# Antibody substitutions against the ADAM19 disintegrin domain

The target is the disintegrin domain of mouse disintegrin and metalloproteinase domain-containing protein 19 (ADAM19). The site lies in loops, where charged glutamate and lysine side chains accompany a nonpolar surface of alanine, proline and phenylalanine.

Target sequence: GRRCGNGYLEDGEECDCGEEEECKNPCCNASNCTLKEGAECAHGSCCHQCKLVAPGTQCREQVRQCDLPEFCTGKSPHCPTNYYQMD

Starting antibody Fv: VH: QVQLQQSGPRLVRPSQTLSLTCAISGDSISTLNILWSWIRQSPSRGLEWLGRTVVVGTIIDDYAVSVKSRITVNPDTSRNQFTLQLNSVTPEDTALYYCAREKLVGGYRGYVVDYWGQGTLVTVSS VL: QSALTQPASVSGSPGQSITISCTGTSSAIRDLRYVSWYQQHPDKAPKVLLYEDNKRASGVSSRFSGSKSGNTASLTISGLQAEDQADYHCSSYNSELGTVFGGGTKLTVL

The predicted pose of the binder on its target:
Amino acid sequence: GRRCGNGYLEDGEECDCGEEEECKNPCCNASNCTLKEGAECAHGSCCHQCKLVAPGTQCREQVRQCDLPEFCTGKSPHCPTNYYQMD
Amino acid sequence: QVQLQQSGPRLVRPSQTLSLTCAISGDSISTLNILWSWIRQSPSRGLEWLGRTVVVGTIIDDYAVSVKSRITVNPDTSRNQFTLQLNSVTPEDTALYYCAREKLVGGYRGYVVDYWGQGTLVTVSS
Amino acid sequence: QSALTQPASVSGSPGQSITISCTGTSSAIRDLRYVSWYQQHPDKAPKVLLYEDNKRASGVSSRFSGSKSGNTASLTISGLQAEDQADYHCSSYNSELGTVFGGGTKLTVL
């Protein structure tokens, strides 16, 4: 439907790749917003070739003194939220 | 050059906590793309990975489902070592325990264990 | 009931080639990731032979080679020698199971 393919990941969707002719993501069925056979993920910096990246893989470099590097958890395709310490 | 030296008790009573220590020489526990793990071996179960830890950045909690409720792997950067804590042990936890160094491989698709400790045979018995 | 199935034993004569298989048999393993192989002599810790399916670890003889097709990985040892008599273990990472090892294969050189 119109909910599937609007470019935003919504409730009930495993992924969203936009319209079929615009979708270049091999991990997502653009027509119904489901992961393709064998895929574990479709989006996120901890998703590589439709597979969740192994725990311990760095997904964010420390770019400021207060930043901490972040690592993939193996349970989410997204890099964890960055924390910093002041004081 | 890299060496993993294990220490800890060889006999633990049922319901107690098994604690083992792995001291690292020739490498730093805080090396990027290196993870530290515990693996055990028994005649009935073969080699069984128990858990791993990442020392830099956020702590990664990656434990085997079979022991997840009972295990903790703790790094100690000041002593360049890491420990295994396995709570509420039973005789089925009797095994040869290895600490290990793991390296991320192949575009983040897995691990290889490139160094193993000497092994500690732990018997769980009254 | 390992999630990776290996034959319990294989045998060969000096100079022959043998192959040890490692198959993802758990329903949780839908696409076998990179496989590593370990050699273990009696009363010794395992030692890595291969990683990333077919790459040899430093110092490992070219007699050891690996391949993977579908959900099955293979370790091939050519030119068998007496010191190859050992246990051989495969291993792979799975996002649901974590790291898994095969049940191990005892190689006898006759």

Numbering is sequential along each chain and follows no antibody scheme. All structures, gains, losses and neutral effects here are computed rather than measured. Each round is compared with the parent sequence, the best design up to that point.

## CDR-H2 and CDR-H3

Round 1 makes heavy-chain G57R in CDR-H2, where glycine only grazes target P69 and F71. Predicted affinity stays about the same, and the parent sequence is kept. The arginine rests against target L68, apparently to little net benefit.

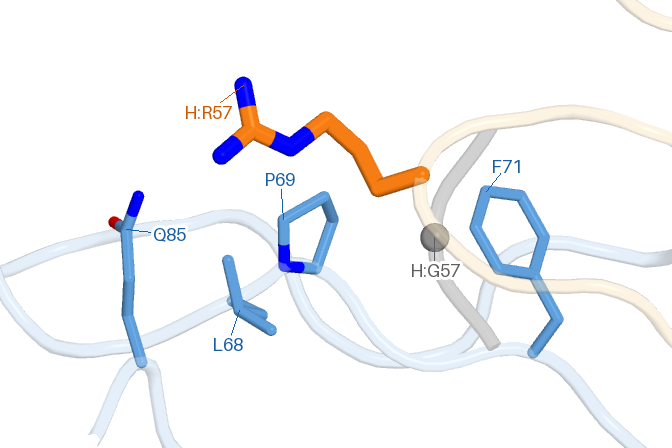
Heavy-chain G57R near target L68, P69 and F71, with the old side chain gray, the new one orange and target residues blue. These views use one predicted model apiece and draw its polar contacts as dashes; the text goes by what most predictions agree on, which may be fewer bonds.

Round 2 makes heavy-chain Y108R in CDR-H3. The tyrosine lies against target V53 and T57, and its backbone hydrogen-bonds to that of target A54. Should Y108R be adopted, the target is expected to be held far more weakly. No reliable model of the complex emerges, but a long, charged side chain may suit this uncharged patch poorly.

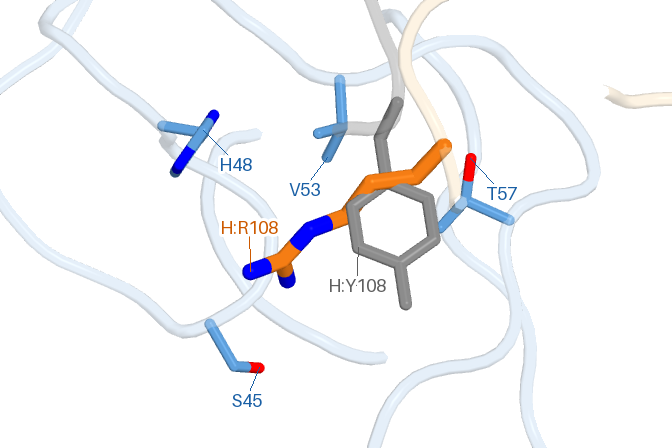
Heavy-chain Y108R with target H48, V53 and T57.

## The light-chain loops and the heavy-chain periphery

Round 3 makes light-chain R33T in CDR-L1. The arginine forms a salt bridge with target E40 and a hydrogen bond to the backbone of target L52. Applied to this binder, R33T is predicted to be detrimental to binding. The new contacts are uncertain, though a short, neutral threonine probably cannot replace either interaction.

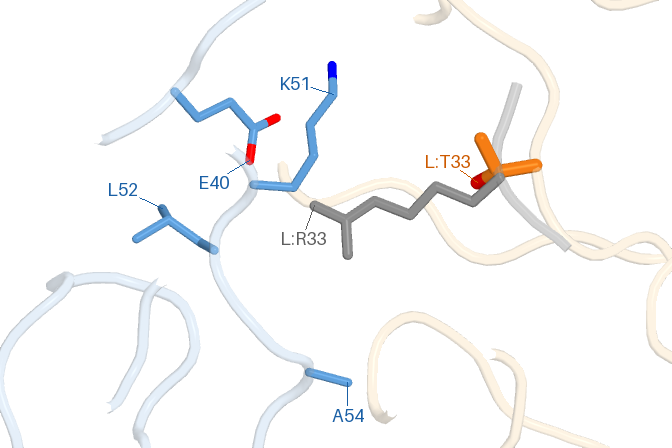
Light-chain R33T with target E40, K51 and L52.

Round 4 pairs heavy-chain G107Y in CDR-H3 with light-chain S95G in CDR-L3. The original glycine brushes target H48, while the serine hydrogen-bonds to target E40. Relative to the parent sequence, the pair reduces predicted binding. Without a dependable structure, the lost hydroxyl and the added ring are both plausible causes.

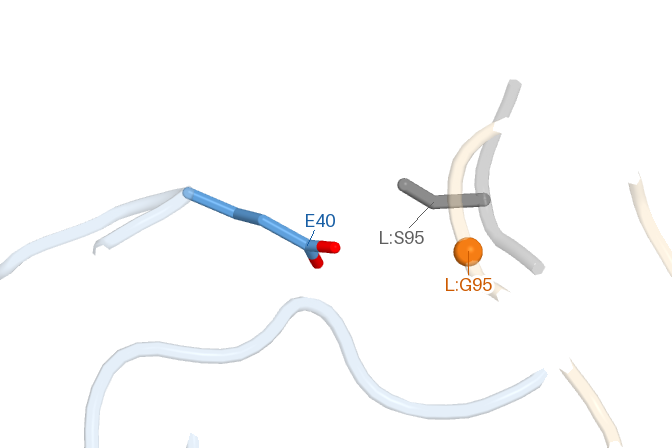
Light-chain S95G with target E40.

Round 5 combines heavy-chain T58V in CDR-H2 with light-chain D31Y in CDR-L1. The threonine hydrogen-bonds to target E70, and the aspartate sits against target K51 in a salt bridge. In this variant, the modelled interaction is weakened. Its geometry is unresolved, but each substitution removes a group used in a polar contact, so either could contribute.

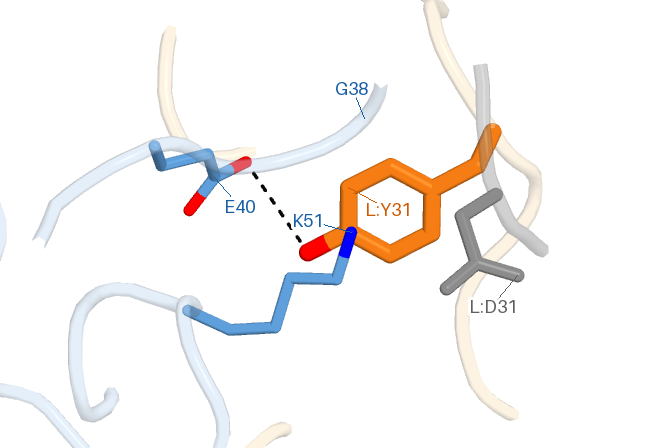
Light-chain D31Y with target G38, E40 and K51.

Round 6 makes heavy-chain G57F and G107N. The first glycine lightly contacts target P69 and F71, and the second target H48. Predicted affinity goes down. Neither new residue can be placed reliably, and the faint original contacts do not explain the loss.

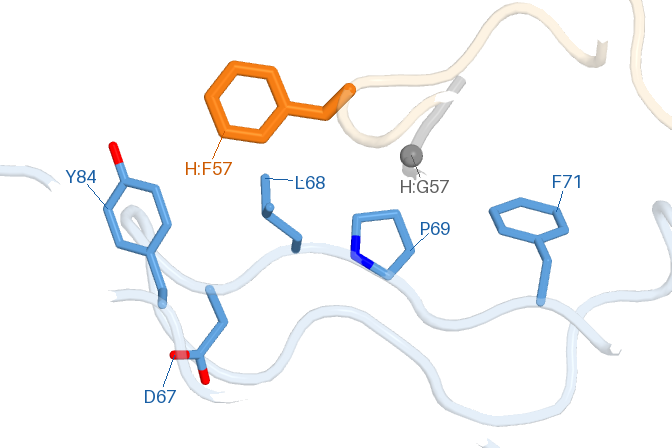
Heavy-chain G57F with target L68, P69 and F71.

Round 7 makes light-chain R30H and R33K in CDR-L1. Light-chain R30 just reaches target E40, whereas R33 bonds to both that glutamate and the target L52 backbone. With the pair adopted, the target is expected to be held more weakly. The bound arrangement is unclear. Lysine keeps the charge but may be unable to span two partners as arginine's guanidinium does, although the histidine could also matter.

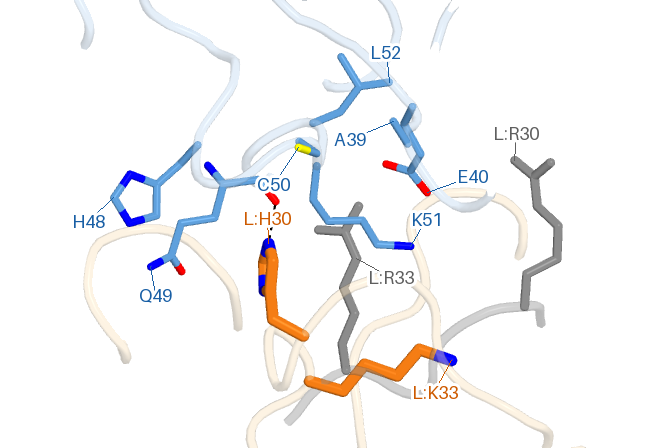
Light-chain R30H and R33K with target E40, K51 and L52.

## CDR-L3 and its neighbours

Round 8 pairs heavy-chain I60V in CDR-H2 with light-chain Y93F in CDR-L3. The isoleucine contacts target F71, and the tyrosine covers target A54 and P55. Together they are predicted to be detrimental to binding. Only a methyl group and a hydroxyl are trimmed, and no trustworthy model shows which loss counts.

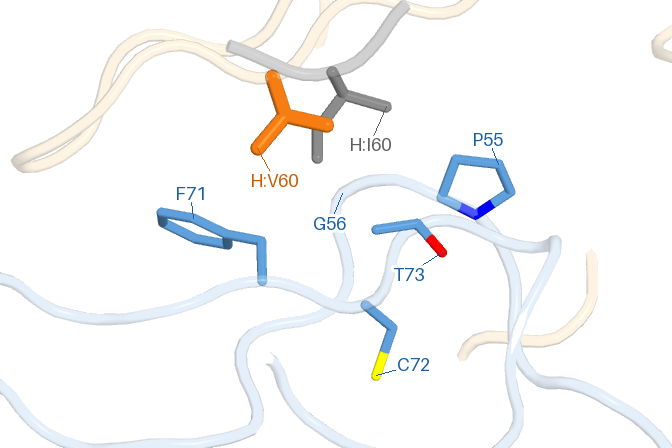
Heavy-chain I60V with target P55, F71 and T73.

Round 9 makes light-chain S95L, replacing the serine that hydrogen-bonds to target E40. Its computed effect is to reduce binding. The leucine's placement is uncertain, but like the earlier glycine it lacks a hydroxyl, which suggests that this hydrogen bond is useful.

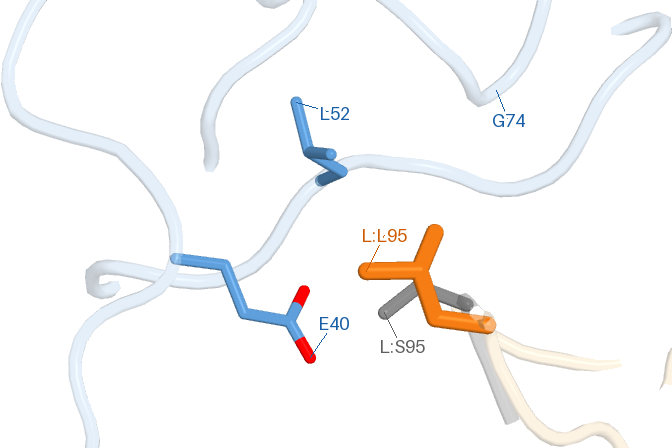
Light-chain S95L with target E40, L52 and G74.

Round 10 makes light-chain Y93V, exchanging the ring that lies over target A54 and P55. In this variant, the predicted interaction is weakened. No clear binding mode results, and valine may simply be too short to cover the same surface.

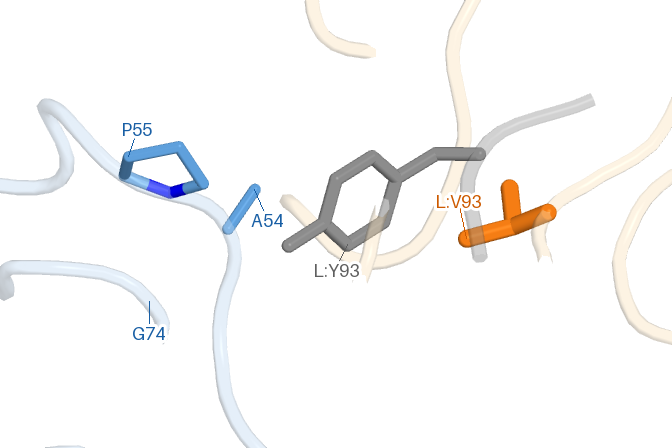
Light-chain Y93V with target A54, P55 and G74.

## CDR-H3 along target A54 and P55

Round 11 combines heavy-chain Y111F with light-chain R33K. The tyrosine touches target A54 and hydrogen-bonds to the target P55 backbone, while the arginine links target E40 and L52. Predicted affinity falls, and the new contacts cannot be assigned. R33K now appears in two weaker variants, making it a suspect, though neither isolates it.

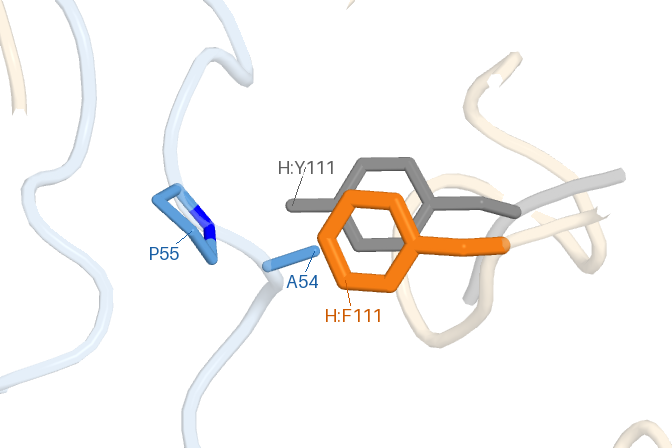
Heavy-chain Y111F with target A54 and P55.

Round 12 makes heavy-chain Y108G. The tyrosine contacts target V53 and T57 and pairs its backbone with that of target A54. With Y108G adopted, the target is expected to be held more tightly, and this variant becomes the parent sequence. Glycine gives up the side-chain packing but keeps the backbone hydrogen bond. Less bulk or greater torsional freedom may let the two backbones meet more comfortably.

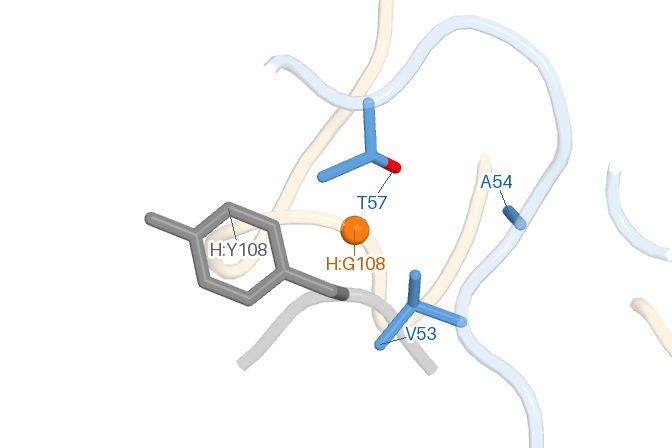
Heavy-chain Y108G with target V53, A54 and T57.

Round 13 makes heavy-chain Y111R, replacing the tyrosine that meets target A54 and the P55 backbone. Applied to the new parent sequence, it is predicted to be highly detrimental to binding. There is no reliable structure, but burying a charge against alanine and proline would probably be costly.

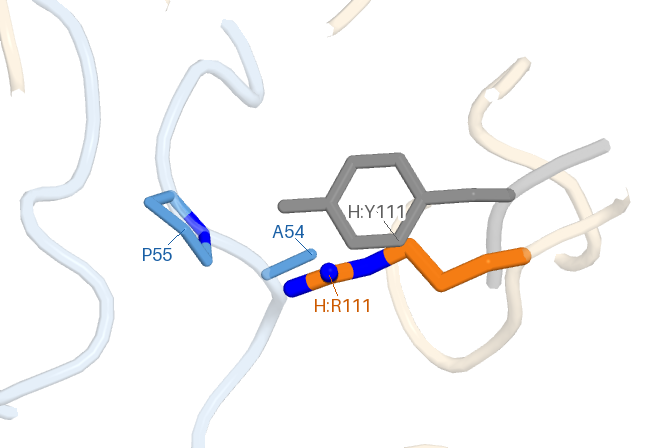
Heavy-chain Y111R with target A54 and P55.

## The loops around target H48, P55 and F71

Round 14 makes heavy-chain L32G in CDR-H1 and I60L in CDR-H2, both at residues that lean on target F71. The pair does essentially nothing to predicted binding and is not carried forward. The glycine has no stable target contact, while the new leucine reaches target P55 and F71. Heavy-chain V54 gains contact with target F71, and heavy-chain T58 touches target L68 and hydrogen-bonds to the P69 backbone. Heavy-chain L104 leaves target G56. These gains and losses may cancel.

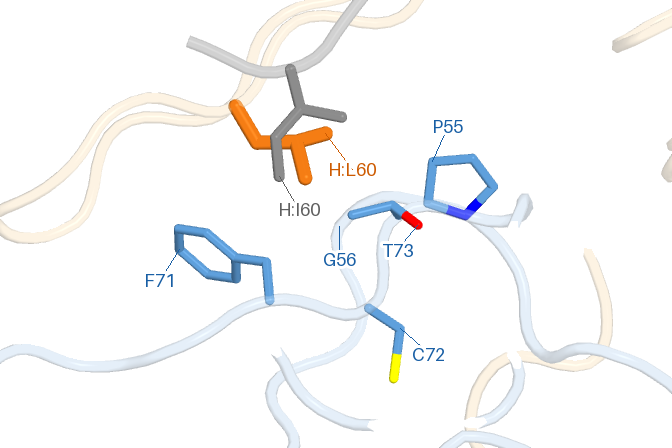
Heavy-chain I60L with target P55, F71 and T73.

Round 15 pairs heavy-chain G108S with light-chain Y93L. The glycine makes the backbone bond to target A54, and the tyrosine covers target A54 and P55. In this variant, the modelled interaction is greatly weakened, with no dependable geometry. Serine may hinder the backbone pairing, and leucine may replace the ring poorly, but the effects cannot be separated.

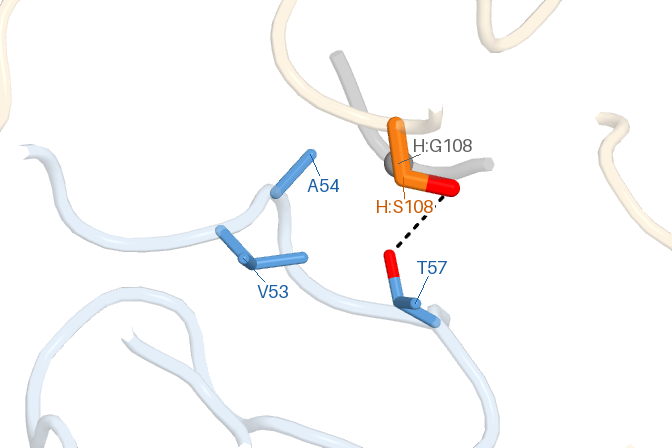
Heavy-chain G108S with target V53, A54 and T57.

Round 16 makes heavy-chain R109L and Y111L in CDR-H3. The arginine lies against target H48, while the tyrosine contacts target A54 and hydrogen-bonds to the P55 backbone. Predicted affinity goes up, and both substitutions enter the parent sequence.

Heavy-chain L109 spreads across target H48, Q49 and K51, and heavy-chain L111 stays on target A54 without the hydrogen bond. Elsewhere, heavy-chain L35 meets target P55, the heavy-chain G107 backbone hydrogen-bonds to target H48, and light-chain S95 touches target L52. Heavy-chain D62 and L104 lose contact with target P55 and G56, respectively. Removing a positive charge near target K51 and reseating the loop may both help, but neither substitution can take the credit alone.

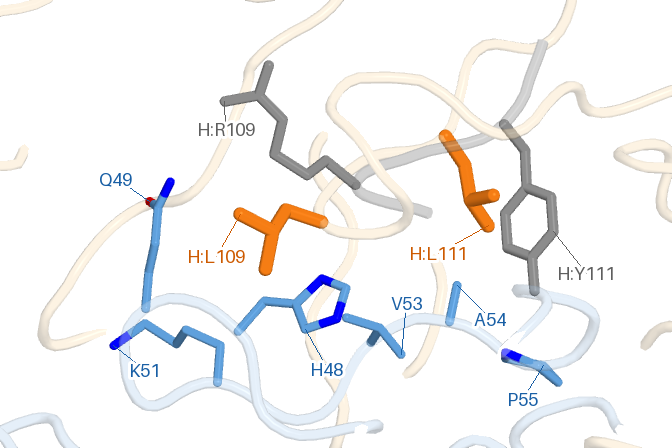
Heavy-chain R109L and Y111L with target H48, Q49, K51, A54 and P55.

Round 17 makes heavy-chain V56T in CDR-H2, where valine rests on target F71. Should V56T be adopted, the target is expected to be held about equally tightly, so the parent sequence stays. Threonine keeps the contact, probably because its branched shape resembles valine's.

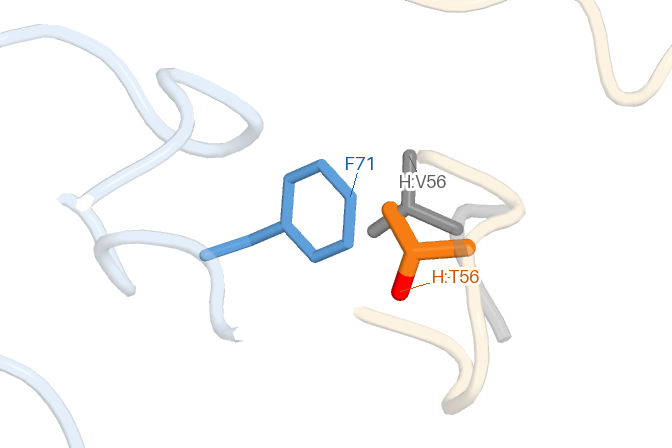
Heavy-chain V56T with target F71.

## The whole interface

The best design carries heavy-chain Y108G, R109L and Y111L. Its predicted binding is far better than that of the starting Fv, and its interface is modelled with moderate confidence.

Best design: VH: QVQLQQSGPRLVRPSQTLSLTCAISGDSISTLNILWSWIRQSPSRGLEWLGRTVVVGTIIDDYAVSVKSRITVNPDTSRNQFTLQLNSVTPEDTALYYCAREKLVGGGLGLVVDYWGQGTLVTVSS VL: QSALTQPASVSGSPGQSITISCTGTSSAIRDLRYVSWYQQHPDKAPKVLLYEDNKRASGVSSRFSGSKSGNTASLTISGLQAEDQADYHCSSYNSELGTVFGGGTKLTVL

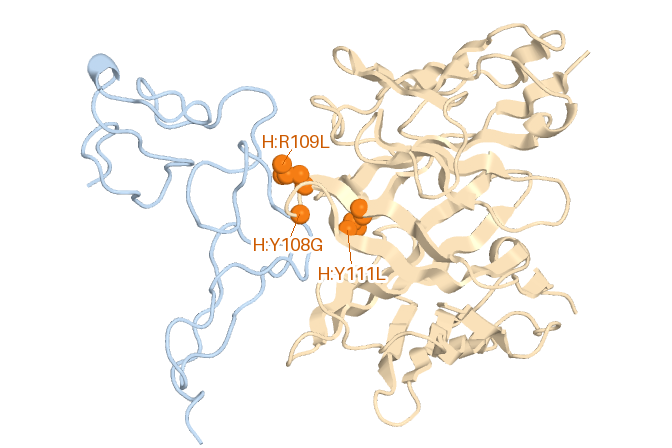
The whole complex, with the target pale blue, the binder pale orange and the side chains that differ from the start as orange spheres.

In CDR-H3, the predictions favor glycine at heavy-chain 108, paired with the target A54 backbone, and leucines together at heavy-chain 109 and 111, covering target H48, Q49, K51 and A54. They disfavor arginine at heavy-chain 108 or 111 strongly. Keeping heavy-chain G107 looks prudent, though its replacements appear only in pairs.

On the light chain, they favor R33 bridging target E40 and the L52 backbone, a small hydroxyl at position 95 for target E40, and tyrosine at position 93 over target A54 and P55. An acidic light-chain residue 31 facing target K51 also looks preferable, on less direct evidence. Shortening the arginine or tyrosine and removing these polar groups are the changes to avoid.

Around target F71, the predictions are compatible with several arrangements of medium-sized, mostly nonpolar side chains from CDR-H1 and CDR-H2, although none tried improves on the original residues.